The target is a YcgL domain-containing protein from Pseudomonadota, possibly a single domain of a longer chain. Its binding site spans a group of strands, the neighbouring loops and a helix near the C-terminus.

Target sequence: MLSFIYRCNLKPDMYIYLAEEDNFEPMPKEIFNSLGIVEFSMELEISKKTKLAREDASTVFNNLKEHGFHIQLPSNESLEEIMARIANKKNKASAK

Starting design, a 90-residue helical minibinder: SLPLLTAPEARARLERLVRKMRNELEIAAEPLIEQGDEAMIERIFRRHDRDLRELLERATDPEVRERLRALIRLNARIYRELKAQARANQ

Modelled complex:
Amino acid sequence: MLSFIYRCNLKPDMYIYLAEEDNFEPMPKEIFNSLGIVEFSMELEISKKTKLAREDASTVFNNLKEHGFHIQLPSNESLEEIMARIANKKNKASAK
Amino acid sequence: SLPLLTAPEARARLERLVRKMRNELEIAAEPLIEQGDEAMIERIFRRHDRDLRELLERATDPEVRERLRALIRLNARIYRELKAQARANQ
Repeated sequence: MLSFIYRCNLKPDMYIYLAEEDNFEPMPKEIFNSLGIVEFSMELEISKKTKLAREDASTVFNNLKEHGFHIQLPSNESLEEIMARIANKKNKASAK
Repeated sequence: SLPLLTAPEARARLERLVRKMRNELEIAAEPLIEQGDEAMIERIFRRHDRDLRELLERATDPEVRERLRALIRLNARIYRELKAQARANQ
């Protein structure tokens, strides 16, 4: 399913996935009111097989399907660490 | 024509921008590579490149400016790697 991903200014490391573009109504009002200004980030196709860096794709997919939203919290990786991980993944894929 | 920033203001904006870049890369890289979605990879790269260059136009502090130029180069390297891996999966 296509998901719509947003960032927010009051919690800059929190990202919100929506099942419907710009439809924040499924979120608990207390959580939504804590976000401040939201900004669209990206569209991303989510299935139970989608490869996500930190989260279980089945969990994200089920949250979107059942609740209409999913919240992702940040990690502590730097840009350089993420780049190194991507490069190492390429080396593993080539070995297969 | 955007107003120039003091060094503390530019450093604060730089840190927020690095956090945005990091978070969006963490979310996007693996799934977009696997899906071969070069178009979304390019959109994210262009947005980050624009954000970096806009801040560089407003920054006056030499240390902040040097960090921004390094990040512009790093962003371009990241984009080339993501695009190459995404192409391999098309």

The binder's first helix makes most of the contacts, running past target P12, Y15, M42 and L44. Its second helix meets the strand around target M42, and its third lies against the target's C-terminal region. All structures and binding outcomes here are computed predictions, not measurements. Each design is built on the current lead, initially the starting design, and compared with it.

## Design 1: N23V

If the binder acquires N23V, the complex is predicted to be far less stable. Binder N23 hydrogen-bonds to target D13 and the backbone of P12, and rests against Y15. With valine, no reliable complex is modelled. Its side chain cannot form those bonds and is less suited to a helix, either of which may contribute.

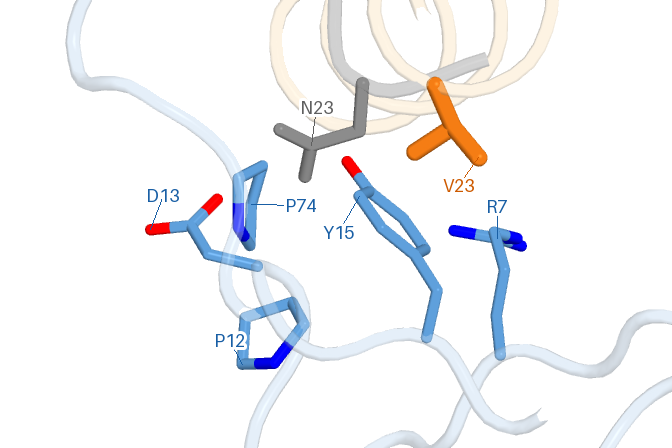
N23V near target P12, D13 and Y15, with the old side chain in gray, the new one in orange and target residues in blue. Only one of the repeated predictions is pictured each time, with dashes for its possible hydrogen bonds; the text follows the consensus of the predictions, so the two can differ.

## Design 2: L71M

Benchmarked against the current lead, L71M ranks higher for predicted binding. Both side chains, on the third helix, only graze target L79, so direct contact does not explain the gain. Binder L25 now meets target M83 and binder E26 meets target I82, suggesting a small repositioning. L71M is carried forward.

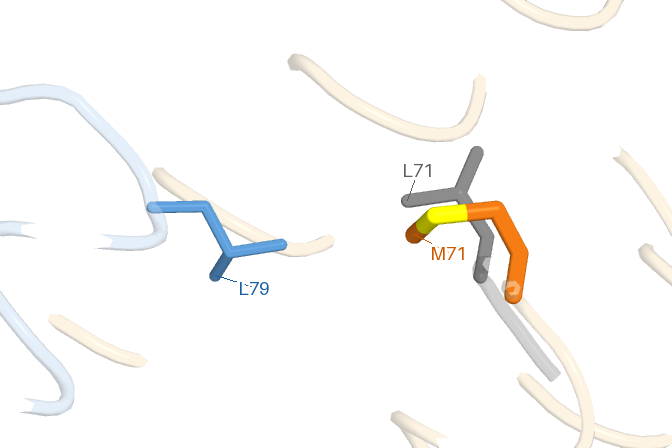
L71M beside target L79.

## Design 3: I27H+E30D+I78G

The I27H+E30D+I78G variant has far lower predicted affinity. In the lead, binder I27 lies against target Y15, M42 and Q72, binder E30 pairs with target R85 and K89, and binder I78 touches target M83. The variant has no dependable pose. Added polarity, a shorter acid and a helix-weakening glycine are all plausible causes, but cannot be separated.

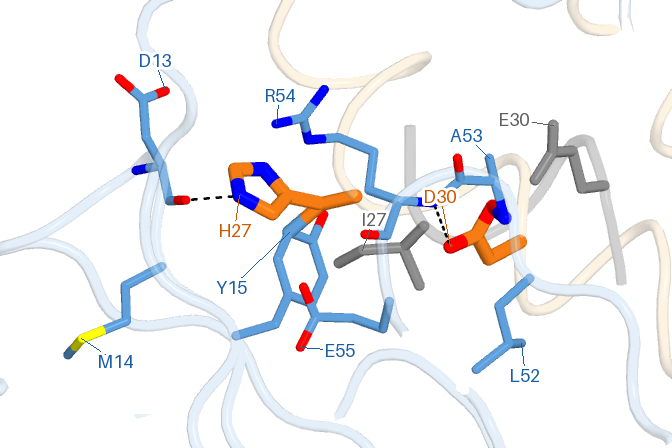
I27H and E30D near target Y15, A53 and R54.

## Design 4: E24S+E26Q+E34W

The model estimates that E24S+E26Q+E34W greatly diminishes binding. Binder E24 hydrogen-bonds to target S41, binder E26 to target S75, and binder E34 to the backbone of target K51. The edits remove three negative charges from the first helix, and the binder no longer docks convincingly. No single edit can be blamed.

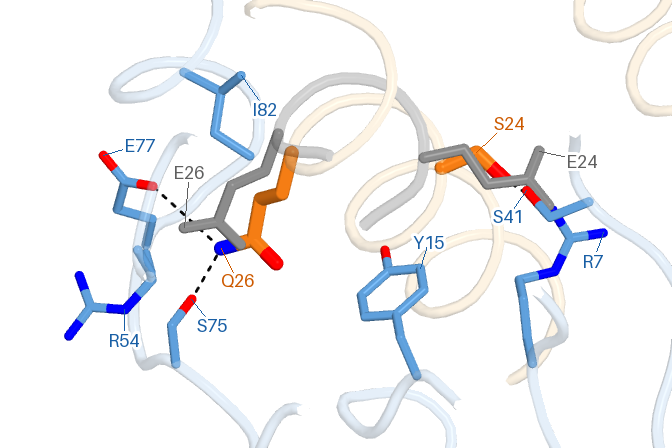
E26Q and E24S near target Y15, S41, R54 and S75.

## Design 5: E26K

As far as predicted binding goes, E26K is highly detrimental. Binder E26 sits against target R54 and I82, close to the like-charged E77. Lysine keeps the I82 contact and still bonds to target S75, but leaves R54, while binder R22 loses contacts too. A positive charge probably suits this spot poorly because target R54 and R85 are nearby.

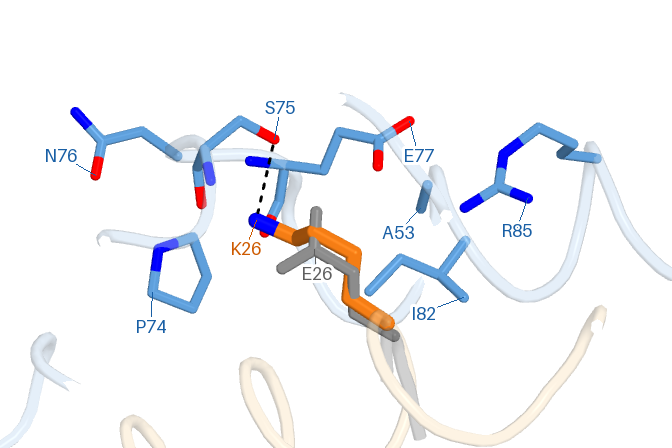
E26K among target S75, E77, I82 and R85.

## Design 6: Q85W

Predicted affinity is compromised by Q85W. Binder Q85, on the third helix, hydrogen-bonds to the backbone of target I86. Tryptophan trades that bond for packing against target M83, I86 and A87, while the first helix loses contacts with target Q72, I82 and I86. The bulky ring may gain local contact at the expense of the fit elsewhere.

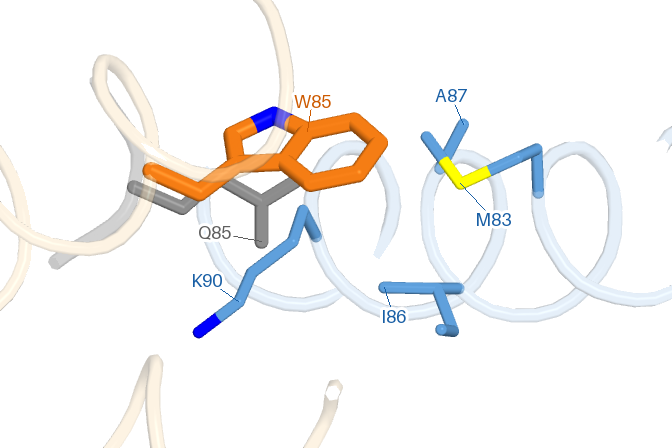
Q85W against target M83, I86, A87 and K90.

## Design 7: E26D+E30Y+Q85Y

With E26D+E30Y+Q85Y, the complex is expected to be less stable. Binder D26 forms salt bridges with target R54 and R85 but loses the hydrogen bond to S75. Binder Y30 replaces salt bridges to target R85 and K89 with a hydrogen bond and packing. Binder Y85, like tryptophan, gives up the bond to target I86. Any of these exchanges could account for the decline.

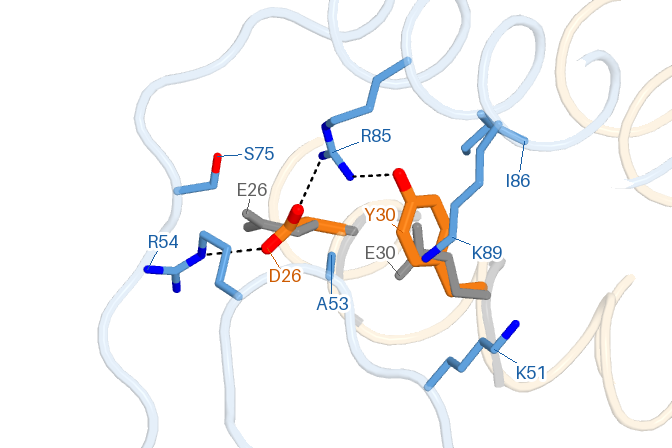
E26D and E30Y near target K51, R54, R85 and K89.

## Design 8: R19F

Set against the current lead, R19F ranks far lower for predicted binding. Binder R19 lies along target P12 and D13, whereas phenylalanine finds no lasting contact. Binder N23 also loses its hydrogen bond to target D13. This acidic loop appears to prefer a flexible, positive neighbour to an aromatic ring.

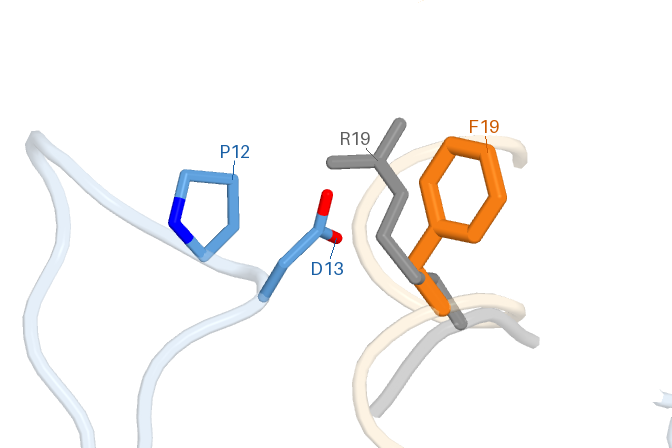
R19F beside target P12 and D13.

## Design 9: Q35M

The Q35M variant has lower predicted affinity. Binder Q35, late in the first helix, hydrogen-bonds to the backbone of target E45. Methionine still touches E45 but lacks the amide, so an exposed backbone group probably loses a useful partner.

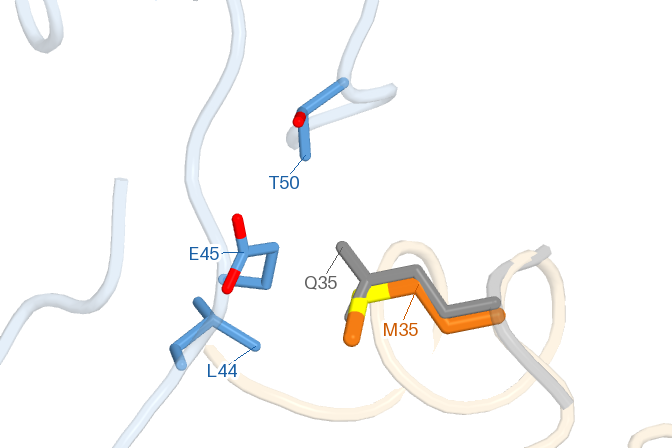
Q35M near target L44, E45 and T50.

## Design 10: L32I

The model estimates that L32I sharply weakens binding. Binder L32 packs against target L44, which isoleucine scarcely reaches, and binder I44 loses contact with target M42. The two isomers are similarly hydrophobic, so shape is the likely cause: isoleucine branches closer to the backbone.

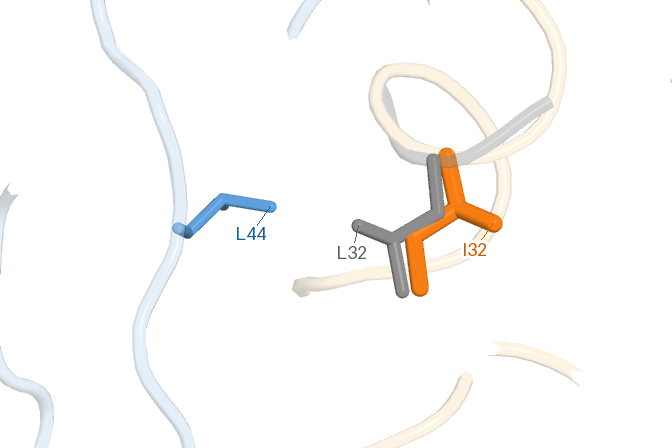
L32I beside target L44.

## Design 11: E24Y

For predicted binding, E24Y is strongly detrimental. Binder E24 fits against target Y15 and M42 while hydrogen-bonding to S41. With tyrosine, the model finds no trustworthy arrangement. A large neutral ring seems unable to reproduce that mix of close packing and polar bonding.

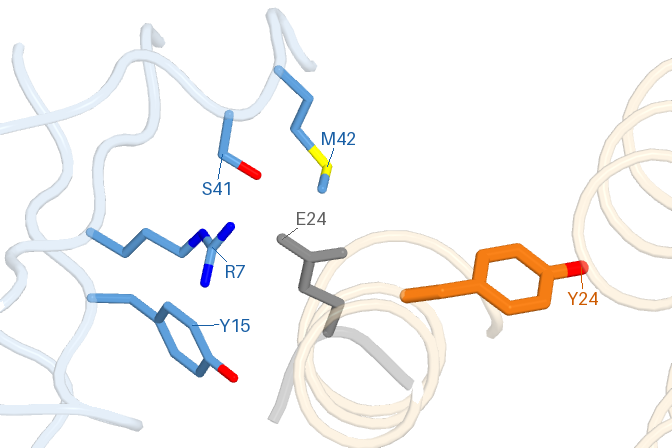
E24Y among target R7, Y15, S41 and M42.

## Design 12: N23W+E24Y+E30M

N23W+E24Y+E30M falls in the class of compromised predicted affinity. Binder W23 abandons asparagine's bonds to the target loop and covers target R7, Y15, S41 and M42, while binder Y24 makes no steady contact. Binder M30 exchanges salt bridges for packing around target L52 and I86. The loss is smaller than with E24Y alone, perhaps because tryptophan takes over the surface that E24 occupied, though M30 may also contribute.

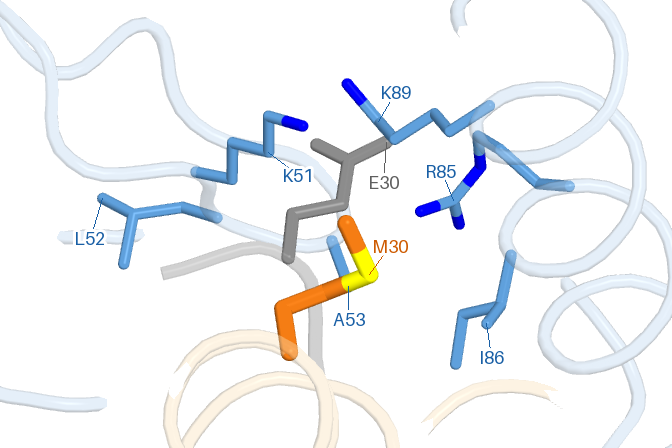
E30M near target K51, L52, A53 and I86.

## Design 13: K20W

Once the binder acquires K20W, the complex is predicted to be more stable. Binder K20 touches target R7 and forms a salt bridge with E39. Tryptophan gives up that bridge but spreads across target R7, C8, N9, P12 and Y15, with hydrogen bonds to Y15 and the backbone of C8. Binder R16 also gains contact with the target loop. The indole's broad face and hydrogen-bond donor likely suit this partly polar surface. K20W is carried forward.

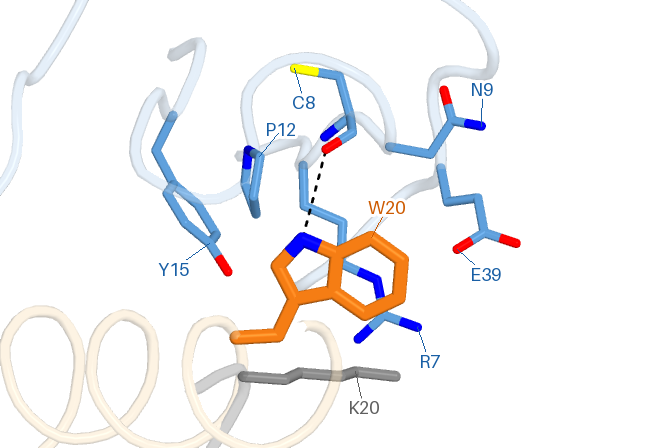
K20W against target R7, C8, N9, P12 and Y15.

## Design 14: I44L

Compared with the current lead, I44L ranks about equally for predicted binding. Either side chain, on the binder's second helix, packs against target M42. This position appears less sensitive to branching than binder position 32. The lead keeps I44.

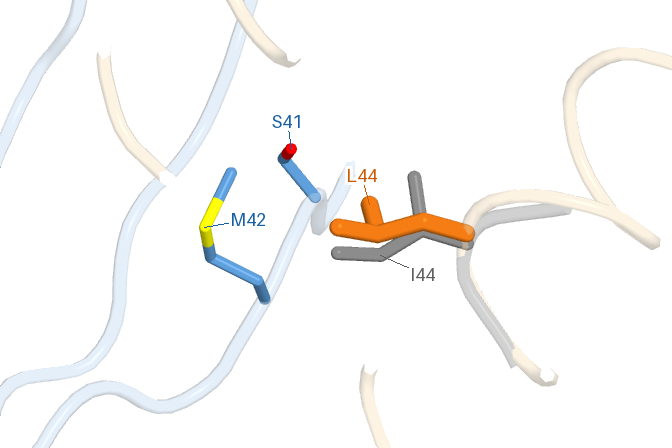
I44L beside target S41 and M42.

## Design 15: A28V+R47W+E81S

The A28V+R47W+E81S variant has much lower predicted affinity. Binder V28 touches target M42 as alanine does, but binder I27 loses that contact, hinting at crowding. Binder W47 packs on target R7 and gives up arginine's hydrogen bond to the backbone of F40. Binder S81 loses glutamate's contacts with target M83 and K90. Binder W20 also loses its bond to target C8. Each edit's share is unknown.

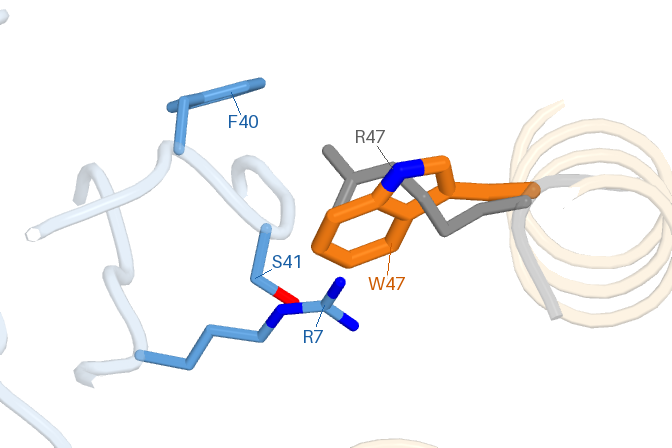
R47W near target R7, F40 and S41.

## Design 16: I78V

The model estimates that I78V leaves binding essentially unchanged. Valine keeps isoleucine's contact with target M83, so the extra carbon seems dispensable at this third-helix position. The edit is not retained.

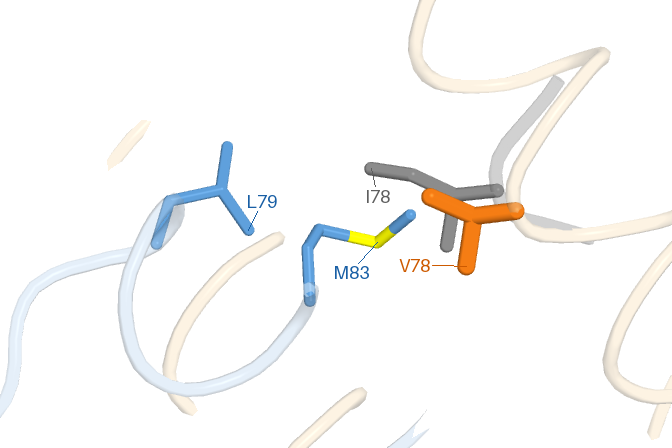
I78V near target L79 and M83.

## Design 17: I33M

As far as predicted binding goes, I33M is neutral. Both side chains merely brush target I86, which is consistent with a peripheral position. The lead keeps I33.

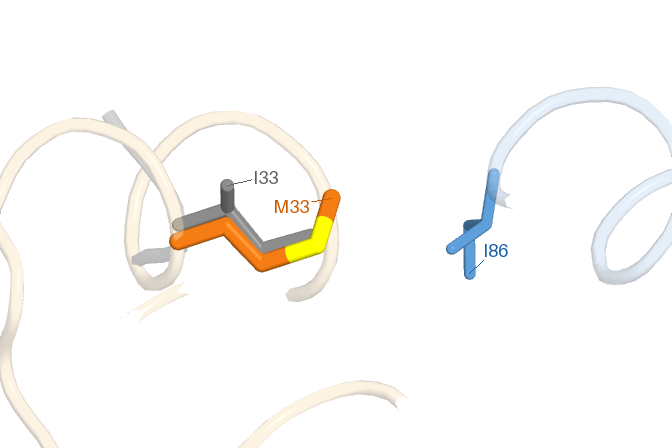
I33M beside target I86.

## Design 18: R22N+R47Q+E81V

Predicted affinity is improved by R22N+R47Q+E81V. Binder R22 hydrogen-bonds to target S75 and E77, whereas N22 only skims target I82. Binder V81 lets go of target M83 and K90. Binder Q47 keeps the bond to the backbone of target F40 while removing a positive charge close to target R7. Relief of that repulsion may help, although W47 also removes the charge, without keeping the bond, in a design that fares poorly. No edit is tested alone, and all three are carried forward.

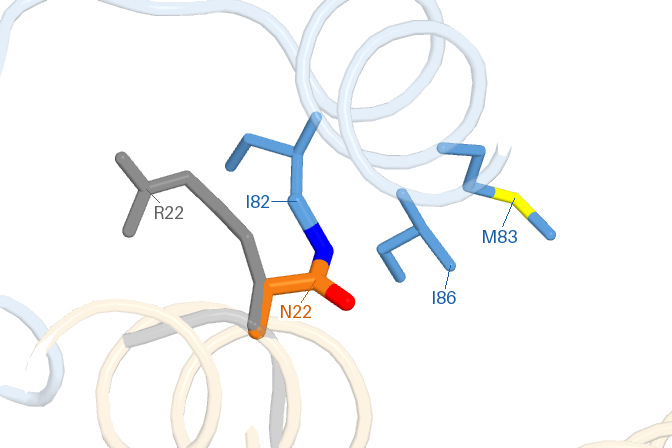
R22N near target I82, M83 and I86, with the old binder laid onto the new pose.

## Design 19: R43V

With R43V, the complex is expected to be about as stable as before. Binder R43, on the second helix, has only marginal contact with target F40 and E43, and valine has no steady contact. Little appears to be at stake, and the edit is not retained.

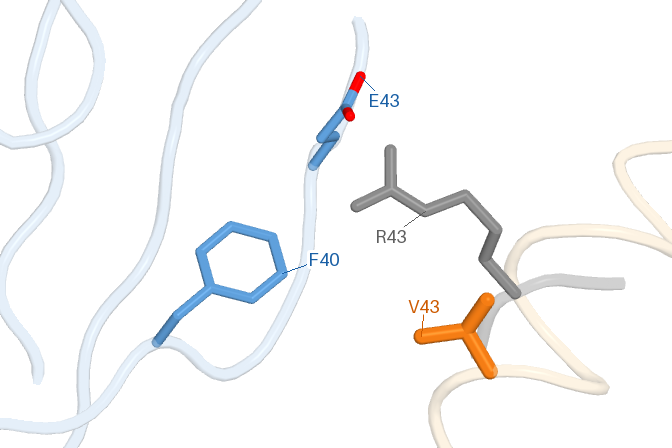
R43V near target F40 and E43.

## What the target asks of a binder

The best design overall is design 18, which carries K20W+R22N+R47Q+L71M+E81V. Its predicted binding is far better than that of the starting design, and its interface is modelled with confidence.

Final sequence: SLPLLTAPEARARLERLVRWMNNELEIAAEPLIEQGDEAMIERIFRQHDRDLRELLERATDPEVRERLRAMIRLNARIYRVLKAQARANQ

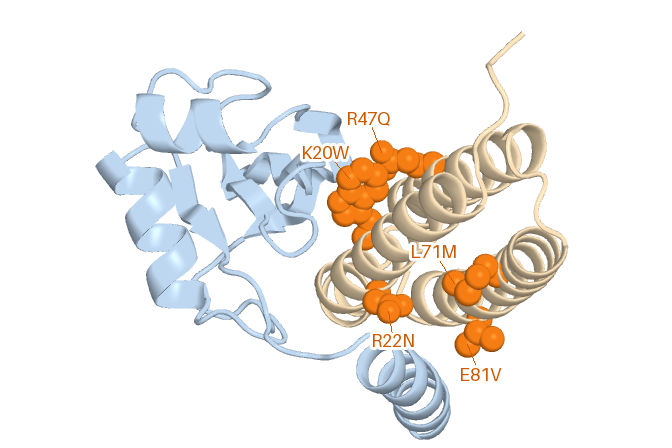
The final complex, with the target in pale blue, the binder in pale orange and side chains that differ from the start as orange spheres.

The predictions favor an interface carried by the binder's first helix. At one end, they favor arginine at position 19 and asparagine at 23 facing target P12 and D13, with tryptophan at 20 covering the surface from target R7 to P12. Binder E24 bonds to target R7, Y15 and S41, and binder E26 pairs with target R54 and R85. The hydrophobic patch at target M42 and L44 is met by binder I27, A28, P31, L32, M40 and I44, with single edits supporting leucine at 32 and either isoleucine or leucine at 44. Binder Q35 and Q47 supply amides for the target's backbone.

Methionine at binder position 71 is favored for reasons the contacts leave unclear, while positions 33, 43 and 78 tolerate the edits tried. The predictions argue against lysine at binder position 26, isoleucine at 32, and trading the polar side chains at 19, 23, 24, 35 or 85 for hydrophobic or aromatic ones. The one aromatic edit they favor, K20W, adds both packing and hydrogen bonding.